Client: The target is an MCM OB domain-containing protein from Halorussus: MSVRSGDLTEKWYEYVYRDRGESVRRFVERYPDERALSVSCERFGHDYQFVRPLLANPDEALRAGKAALGRFLADETDREMRDVYLRVSDLPAESEVALDEIRATHLNELHTTRGVVAETGPLRPKVVRAGFRCAKCEEVTRHVAQPGREFRSHAKCPRCSSVGYLSFAPEASEYVDAREVRVRDPTGETELPVLLEHDLTDAVSDGDEVRIVAIPRANRTDESAVADTWLESVSMECLTDANR

The starting minibinder is: GLIEREIDYDAKGRKYLFEKYQLADGEYRYIIYYYNDNGTPDYDDDYLAYEYIIINGERYYYPLR

Computed backbone of the complex, before any changes:
Amino acid sequence: MSVRSGDLTEKWYEYVYRDRGESVRRFVERYPDERALSVSCERFGHDYQFVRPLLANPDEALRAGKAALGRFLADETDREMRDVYLRVSDLPAESEVALDEIRATHLNELHTTRGVVAETGPLRPKVVRAGFRCAKCEEVTRHVAQPGREFRSHAKCPRCSSVGYLSFAPEASEYVDAREVRVRDPTGETELPVLLEHDLTDAVSDGDEVRIVAIPRANRTDESAVADTWLESVSMECLTDANR
Amino acid sequence: GLIEREIDYDAKGRKYLFEKYQLADGEYRYIIYYYNDNGTPDYDDDYLAYEYIIINGERYYYPLR
Repeated sequence: MSVRSGDLTEKWYEYVYRDRGESVRRFVERYPDERALSVSCERFGHDYQFVRPLLANPDEALRAGKAALGRFLADETDREMRDVYLRVSDLPAESEVALDEIRATHLNELHTTRGVVAETGPLRPKVVRAGFRCAKCEEVTRHVAQPGREFRSHAKCPRCSSVGYLSFAPEASEYVDAREVRVRDPTGETELPVLLEHDLTDAVSDGDEVRIVAIPRANRTDESAVADTWLESVSMECLTDANR
Repeated sequence: GLIEREIDYDAKGRKYLFEKYQLADGEYRYIIYYYNDNGTPDYDDDYLAYEYIIINGERYYYPLR
């Protein structure tokens, strides 16, 4: 029995949005200054029809969660909310992987790991939705998602079909605060970069022990077939004072 | 799979091959390949033309998360 995207949307609606209307409404009132909605999986971690797709393909599952939010809000507001962070936490034990045990098989899956913040990078603005202006037809294409660390350019204008006329339009783009941190395995042998966006950028400091719900990603920066691993943070919890 | 191909020229006069792929129902990807000096498309050096998914008749540039 397979689970479709529409089925995941119903699960999000049932478990997260239906019974939390006031909490979701308060979140909407702060948008877009506040873009993060906390979601504990504790109450539905037993539902394998929801949890397995969330762990195995978080990109699709989180996309369904955003679609369900839009449907839930359709009767509440006309506001479009494209850039929502669904900060899922309290995943089942099967999601857990030690930082030094992350392997190629974990790429693009949702996992929980632990480590110590070894270094915090500078705060920088990150484009989350890019705008592009076409020099030929003068149309501005908006809301081109920038989910990873590399800037994604479109070559072809979706309005007039011309190629080579699009340029990045900073004034038509949306930004969030971003920070890269390095997280070290408790044994000290493995260290991975973690990208923090928006609300997570100030959640941690050097020496903090953290639990991270993350999606390991591969980043290839050269001609090499060998990639660097980095963690896309989904949620983060500071566990205690520094180093255990 | 591949559902459309077109040959045209970009703003700098370079010849390109444009291909449209359907990735899933309502989800499309558009790729551009420029031609080598020998007159064949350079399939090893692709450019993303644009990419989107359609939800309720609205176009969203992929990915939506």

Consultant: All structures and outcomes here are computed predictions, not measurements.

Client: The starting binder has no reliable pose, so its Lys12, Phe18 and Lys20 have no assignable contacts. Does K12L/F18Y/K20L help or hurt?

Consultant: It helps greatly in the prediction, and this becomes the working design. Tyr18, on binder strand 2, lies against target Lys156, while neither leucine keeps a target contact. A ring suits lysine's long hydrocarbon stem, but any of the three mutations could contribute.

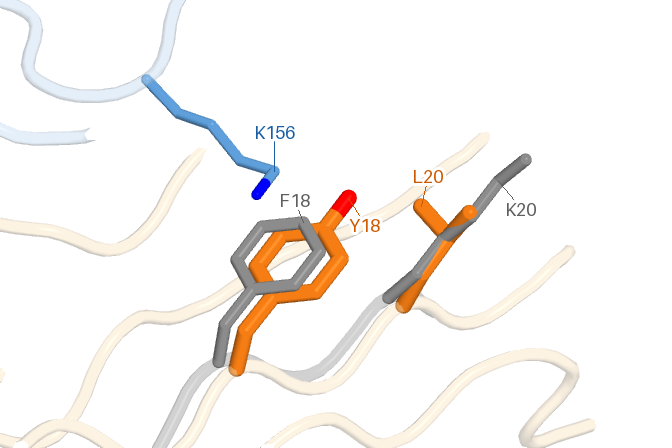
F18Y and K20L near target Lys156, with the old binder laid onto the new pose, old side chains gray, new ones orange and target residues blue. These views use one predicted model apiece and draw its polar contacts as dashes; the discussion ignores those that don't recur across predictions.

Client: Binder Tyr18 touches target Lys156, Ile53 meets target Glu80 and Arg82, and Glu58 grazes target His143. Tighter or looser binding after Y18D/I53N/E58R?

Consultant: Much looser, as modelled. No dependable pose remains. Replacing two packing side chains with smaller polar ones may be responsible, though the effects cannot be separated.

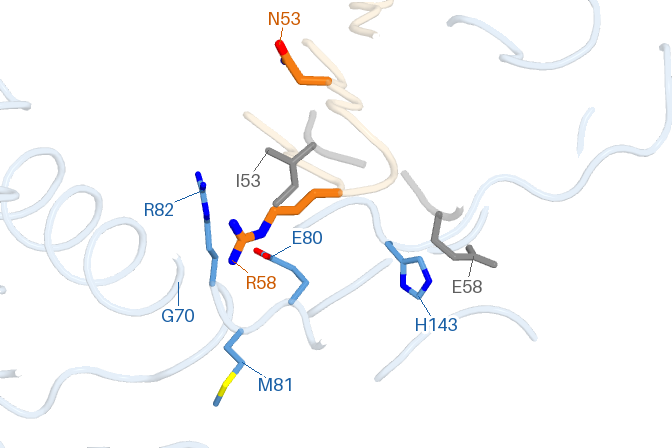
I53N and E58R laid onto the earlier pose, near target Glu80, Arg82 and His143.

Client: Thr40, in a binder loop, has no lasting target contact. Would T40E bind any differently from the working design?

Consultant: Yes, more strongly by prediction, so it is kept. Glu40 makes no lasting contact either, although binder Tyr30 now rests on target Lys156. The contacts offer no direct explanation.

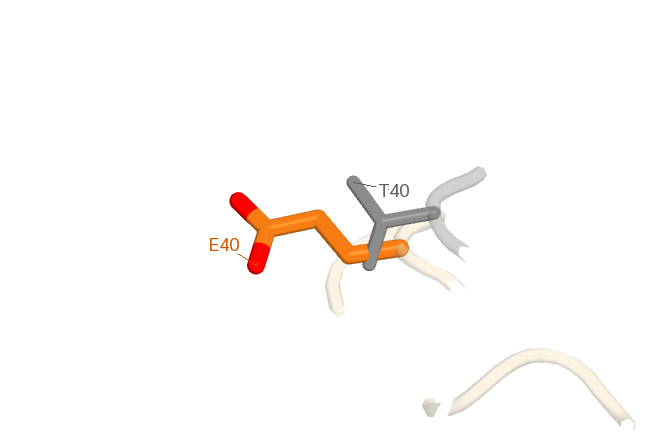
T40E, with no target residue near enough to draw.

Client: Binder Tyr50 hydrogen-bonds to the target's Ser153 backbone and touches its His154. Binder Tyr62 hydrogen-bonds to the target's Glu80 and touches its Arg82 and Ala145. With Y50N/Y62W, would binding suffer?

Consultant: Yes, predicted binding suffers badly. The mutant has no credible pose. Asparagine may be too short or tryptophan too bulky, or both.

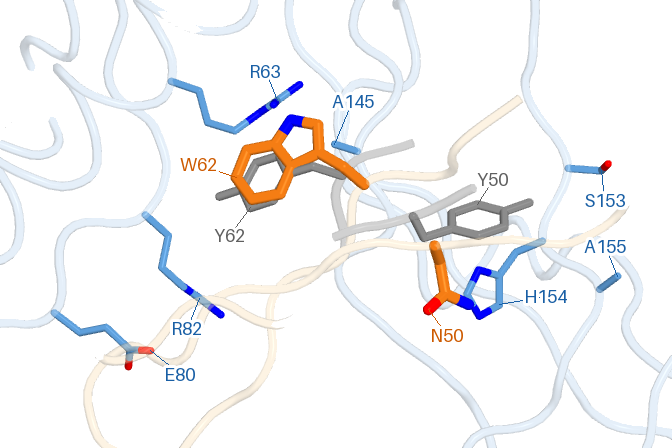
Y50N/Y62W with target Glu80, Arg82, Ala145, Ser153 and His154.

Client: Binder Ile53 sits against target Glu80 and Arg82. Tyr61, on binder strand 5, contacts target Thr141, Val144 and His154, and pairs backbones with target His143 and Ala145. What happens with I53H/Y61D?

Consultant: Predicted binding probably deteriorates. His53 hydrogen-bonds to both of isoleucine's partners. Asp61 keeps the backbone pairing and hydrogen-bonds to target His154, but loses target Thr141, and binder Tyr30 stops packing against that histidine. Added polar bonds apparently do not repay lost nonpolar packing.

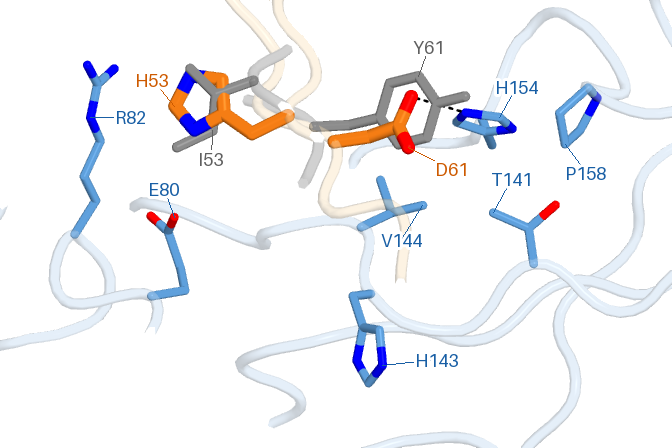
I53H/Y61D with target Glu80, Arg82, Thr141, Val144 and His154.

Client: Starting from those same Ile53 and Tyr61 contacts, is I53K/Y61H favourable or unfavourable?

Consultant: Unfavourable, the model says. His61 retains tyrosine's partners, while Lys53 forms a salt bridge with target Glu80 but approaches the positive target Arg82. Repulsion or the smaller ring could explain the loss.

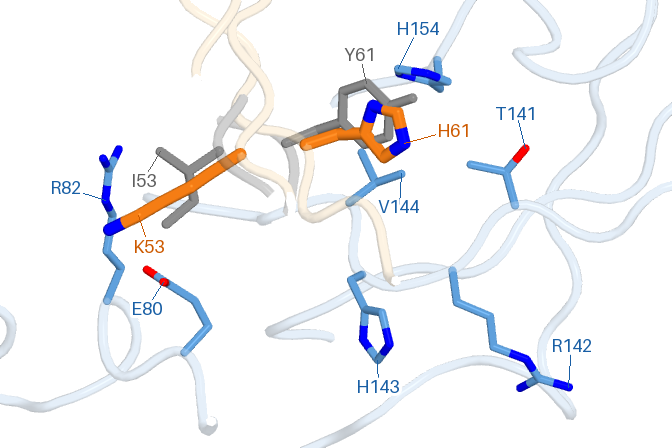
I53K/Y61H with target Glu80, Arg82, Thr141, Val144 and His154.

Client: Asp10 and Tyr16, on binder strands 1 and 2, both lean on target Val163. Does D10G/Y16A help or hurt?

Consultant: It is predicted to hurt severely. Gly10 only brushes target Val163 and Tyr165, and Ala16 holds no contact. Binder Ile32 also leaves that valine, and binder Tyr30 stops packing against target Lys156. Trimming both side chains probably dismantles this patch.

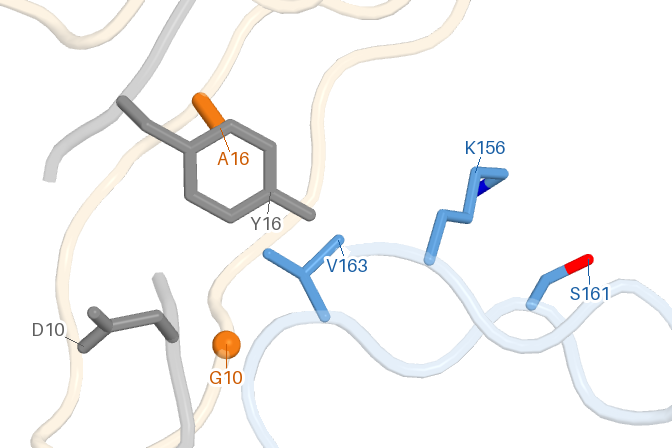
D10G/Y16A with target Lys156, Ser161 and Val163.

Client: Tyr60, on binder strand 5, touches target Glu80, Arg129 and His143. Would Y60T bind any differently?

Consultant: No, essentially no differently in the prediction, so Tyr60 stays. Thr60 keeps only target His143. Binder Tyr62 loses contacts, but binder Tyr50 gains a hydrogen bond to the target's Ala155 backbone and Ile53 reaches target Ala67, which may compensate.

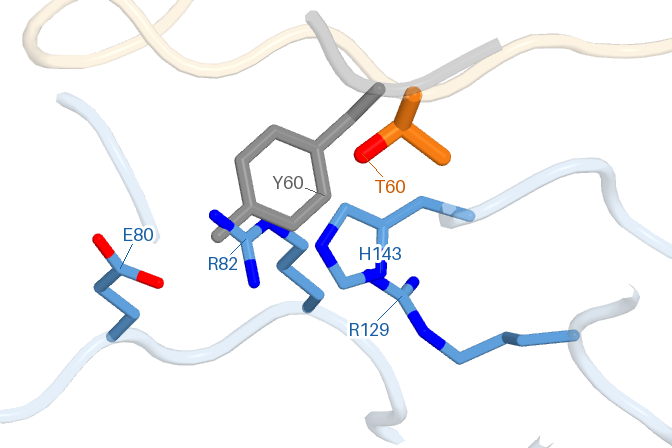
Y60T with target Glu80, Arg129 and His143.

Client: Binder Tyr18 lies along target Lys156. If Y18K were made, would binding suffer?

Consultant: Yes, modelled binding falls sharply. Lys18 merely skims target Ser161, the pose shifts, and binder Tyr30 and Tyr50 lose their hydrogen bonds to target His154 and Ser153. A flexible positive chain is probably a poor substitute for a ring beside another lysine.

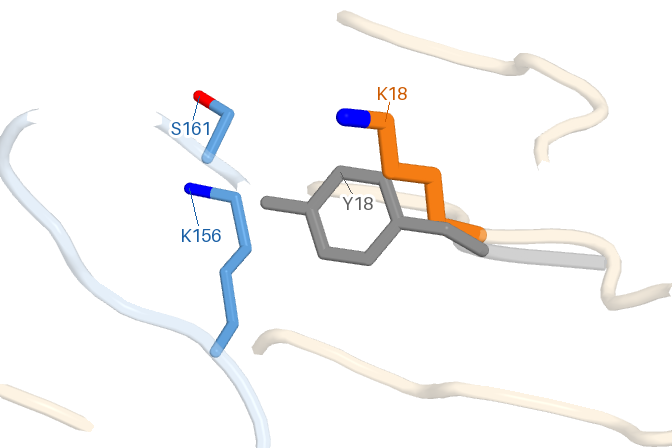
Y18K with target Lys156 and Ser161.

Client: Binder Asp10 contacts target Val163. What happens with D10G alone?

Consultant: Binding is expected to deteriorate greatly. Gly10 scarcely reaches the valine, the binder moves, and its Ile32 and Tyr30 lose packing on target Val163 and His154. Glycine may both remove a contact and loosen the strand. It does this damage without Y16A, whose own cost remains unknown.

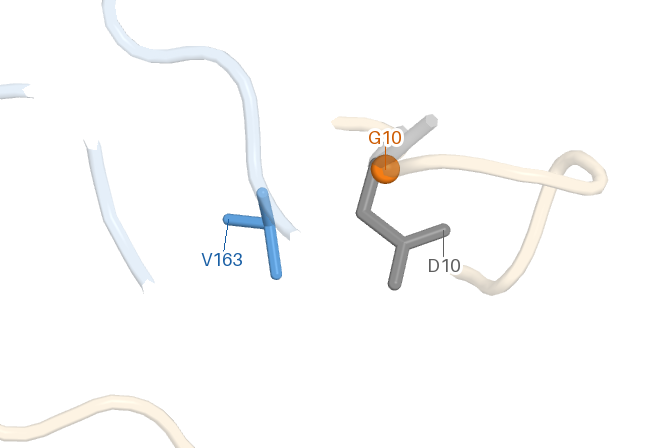
D10G near target Val163, with the old binder laid onto the new pose.

Client: Binder Asp8 has no persistent contact, while Pro63 nestles against target Ala145, Pro147 and Arg152. Is D8G/P63Y favourable or unfavourable?

Consultant: Neither; it looks neutral in the prediction and is not adopted. Gly8 stays out of contact, and Tyr63 keeps only target Arg152. Proline's other contacts may be dispensable, unless the mutations offset each other.

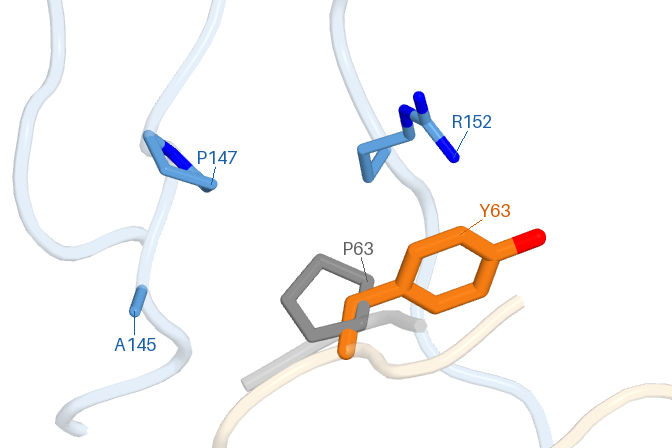
P63Y with target Ala145, Pro147 and Arg152.

Client: Back at binder Tyr18, against target Lys156, does Y18N help or hurt?

Consultant: It hurts predicted binding a great deal. Asn18 still touches the lysine, yet the pose changes, binder Tyr30 loses target His154 and binder Ile32 loses target Val163. Since a neutral replacement also fares badly, the large ring itself probably matters.

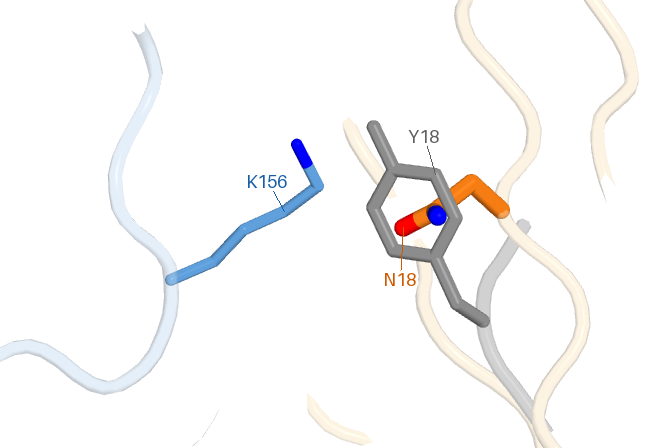
Y18N with target Lys156.

Client: Neither Tyr9, on binder strand 1, nor Asp46, in a binder loop, holds a target contact. Tighter or looser after Y9T/D46N?

Consultant: Tighter, as computed, and this becomes the working design. Neither new residue engages the target. Elsewhere, binder Gly26 and Tyr50 gain hydrogen bonds to target Arg71 and Ala155, and Ile53 meets target Ala67, while binder Tyr60 and Tyr62 leave target Glu80. The effect seems indirect and cannot be assigned to either mutation.

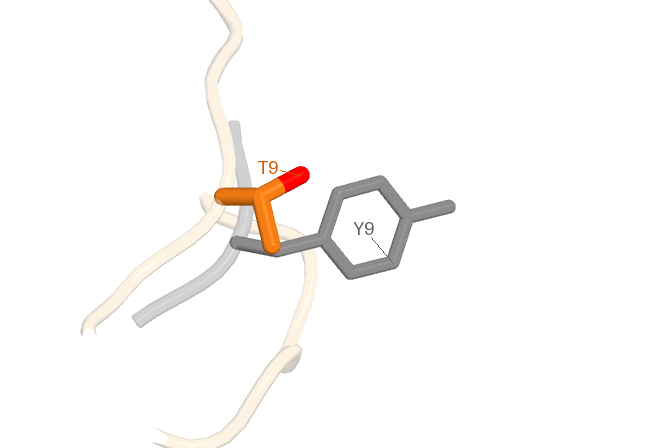
Y9T, with no target residue near enough to draw.

Client: Tyr50, on binder strand 4, now hydrogen-bonds to the backbone of target Ser153 and Ala155 and lies against target His154 and Ala155. Would Y50V bind any differently?

Consultant: Yes, more weakly in the model. Val50 only grazes target His154, and binder Ile53 and Ile55 trade helix contacts for target Glu80. Valine has neither tyrosine's reach nor its hydroxyl, which likely explains the loss.

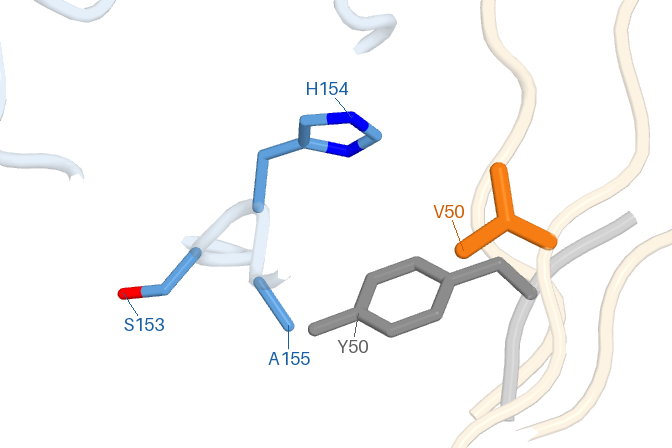
Y50V with target Ser153, His154 and Ala155.

Client: Ile32, on binder strand 3, rests on target Val163. What happens when the binder carries I32Y?

Consultant: Predicted binding probably deteriorates steeply. Tyr32 touches target Val163 and Lys156, but binder Tyr30 loses its packing on target His154 and its hydrogen bond to that lysine's backbone. The larger ring may crowd its neighbour.

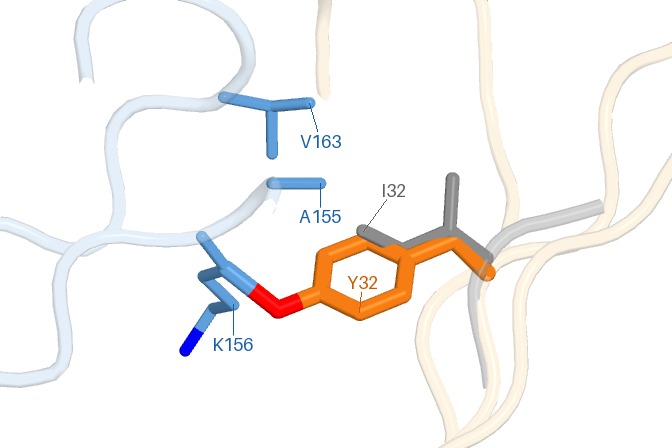
I32Y with target Ala155, Lys156 and Val163.

Client: Which design comes out best overall?

Consultant: The predictions favour the one carrying Y9T/K12L/F18Y/K20L/T40E/D46N: GLIEREIDTDALGRKYLYELYQLADGEYRYIIYYYNDNGEPDYDDNYLAYEYIIINGERYYYPLR

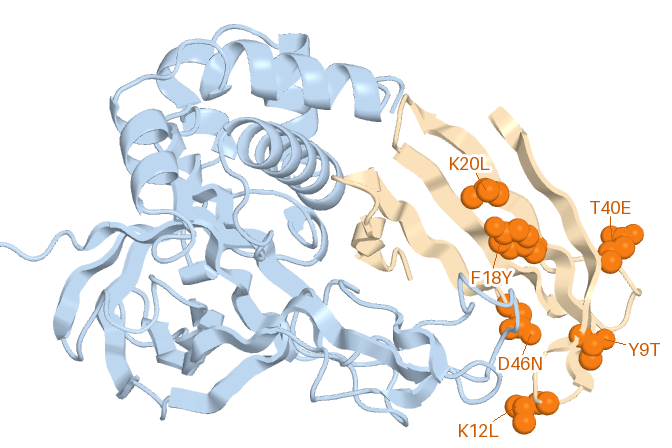
The final complex, with the target pale blue, the binder pale orange and side chains that differ from the start as orange spheres.

Client: What does this target want from a binder?

Consultant: The predictions favour a sheet that presents aromatic side chains to the target loop around His154 and Lys156. On the binder, that means Tyr18 for packing, and Tyr30 and Tyr50 for both packing and hydrogen bonds. Target Val163 is best met by binder Asp10, Tyr16 and a moderately sized hydrophobic residue like Ile32, with backbone pairing from Ala11.

Binder Tyr61 pairs with the backbone of target His143 and Ala145, with binder Tyr62 packing alongside. Against the target's helices, binder Ile53 and Ile55 supply nonpolar surface, while Glu27 and Glu51 form salt bridges to target Arg71 and Arg63. These preferences rest on modelled contacts or combined mutations, so they are less certain.

Binder positions 60 and 63 appear tolerant, and positions without target contacts can still improve predicted binding. The predictions argue against lysine or asparagine at 18, glycine at 10, valine at 50, tyrosine at 32, and polar replacements at 53 and 61 together.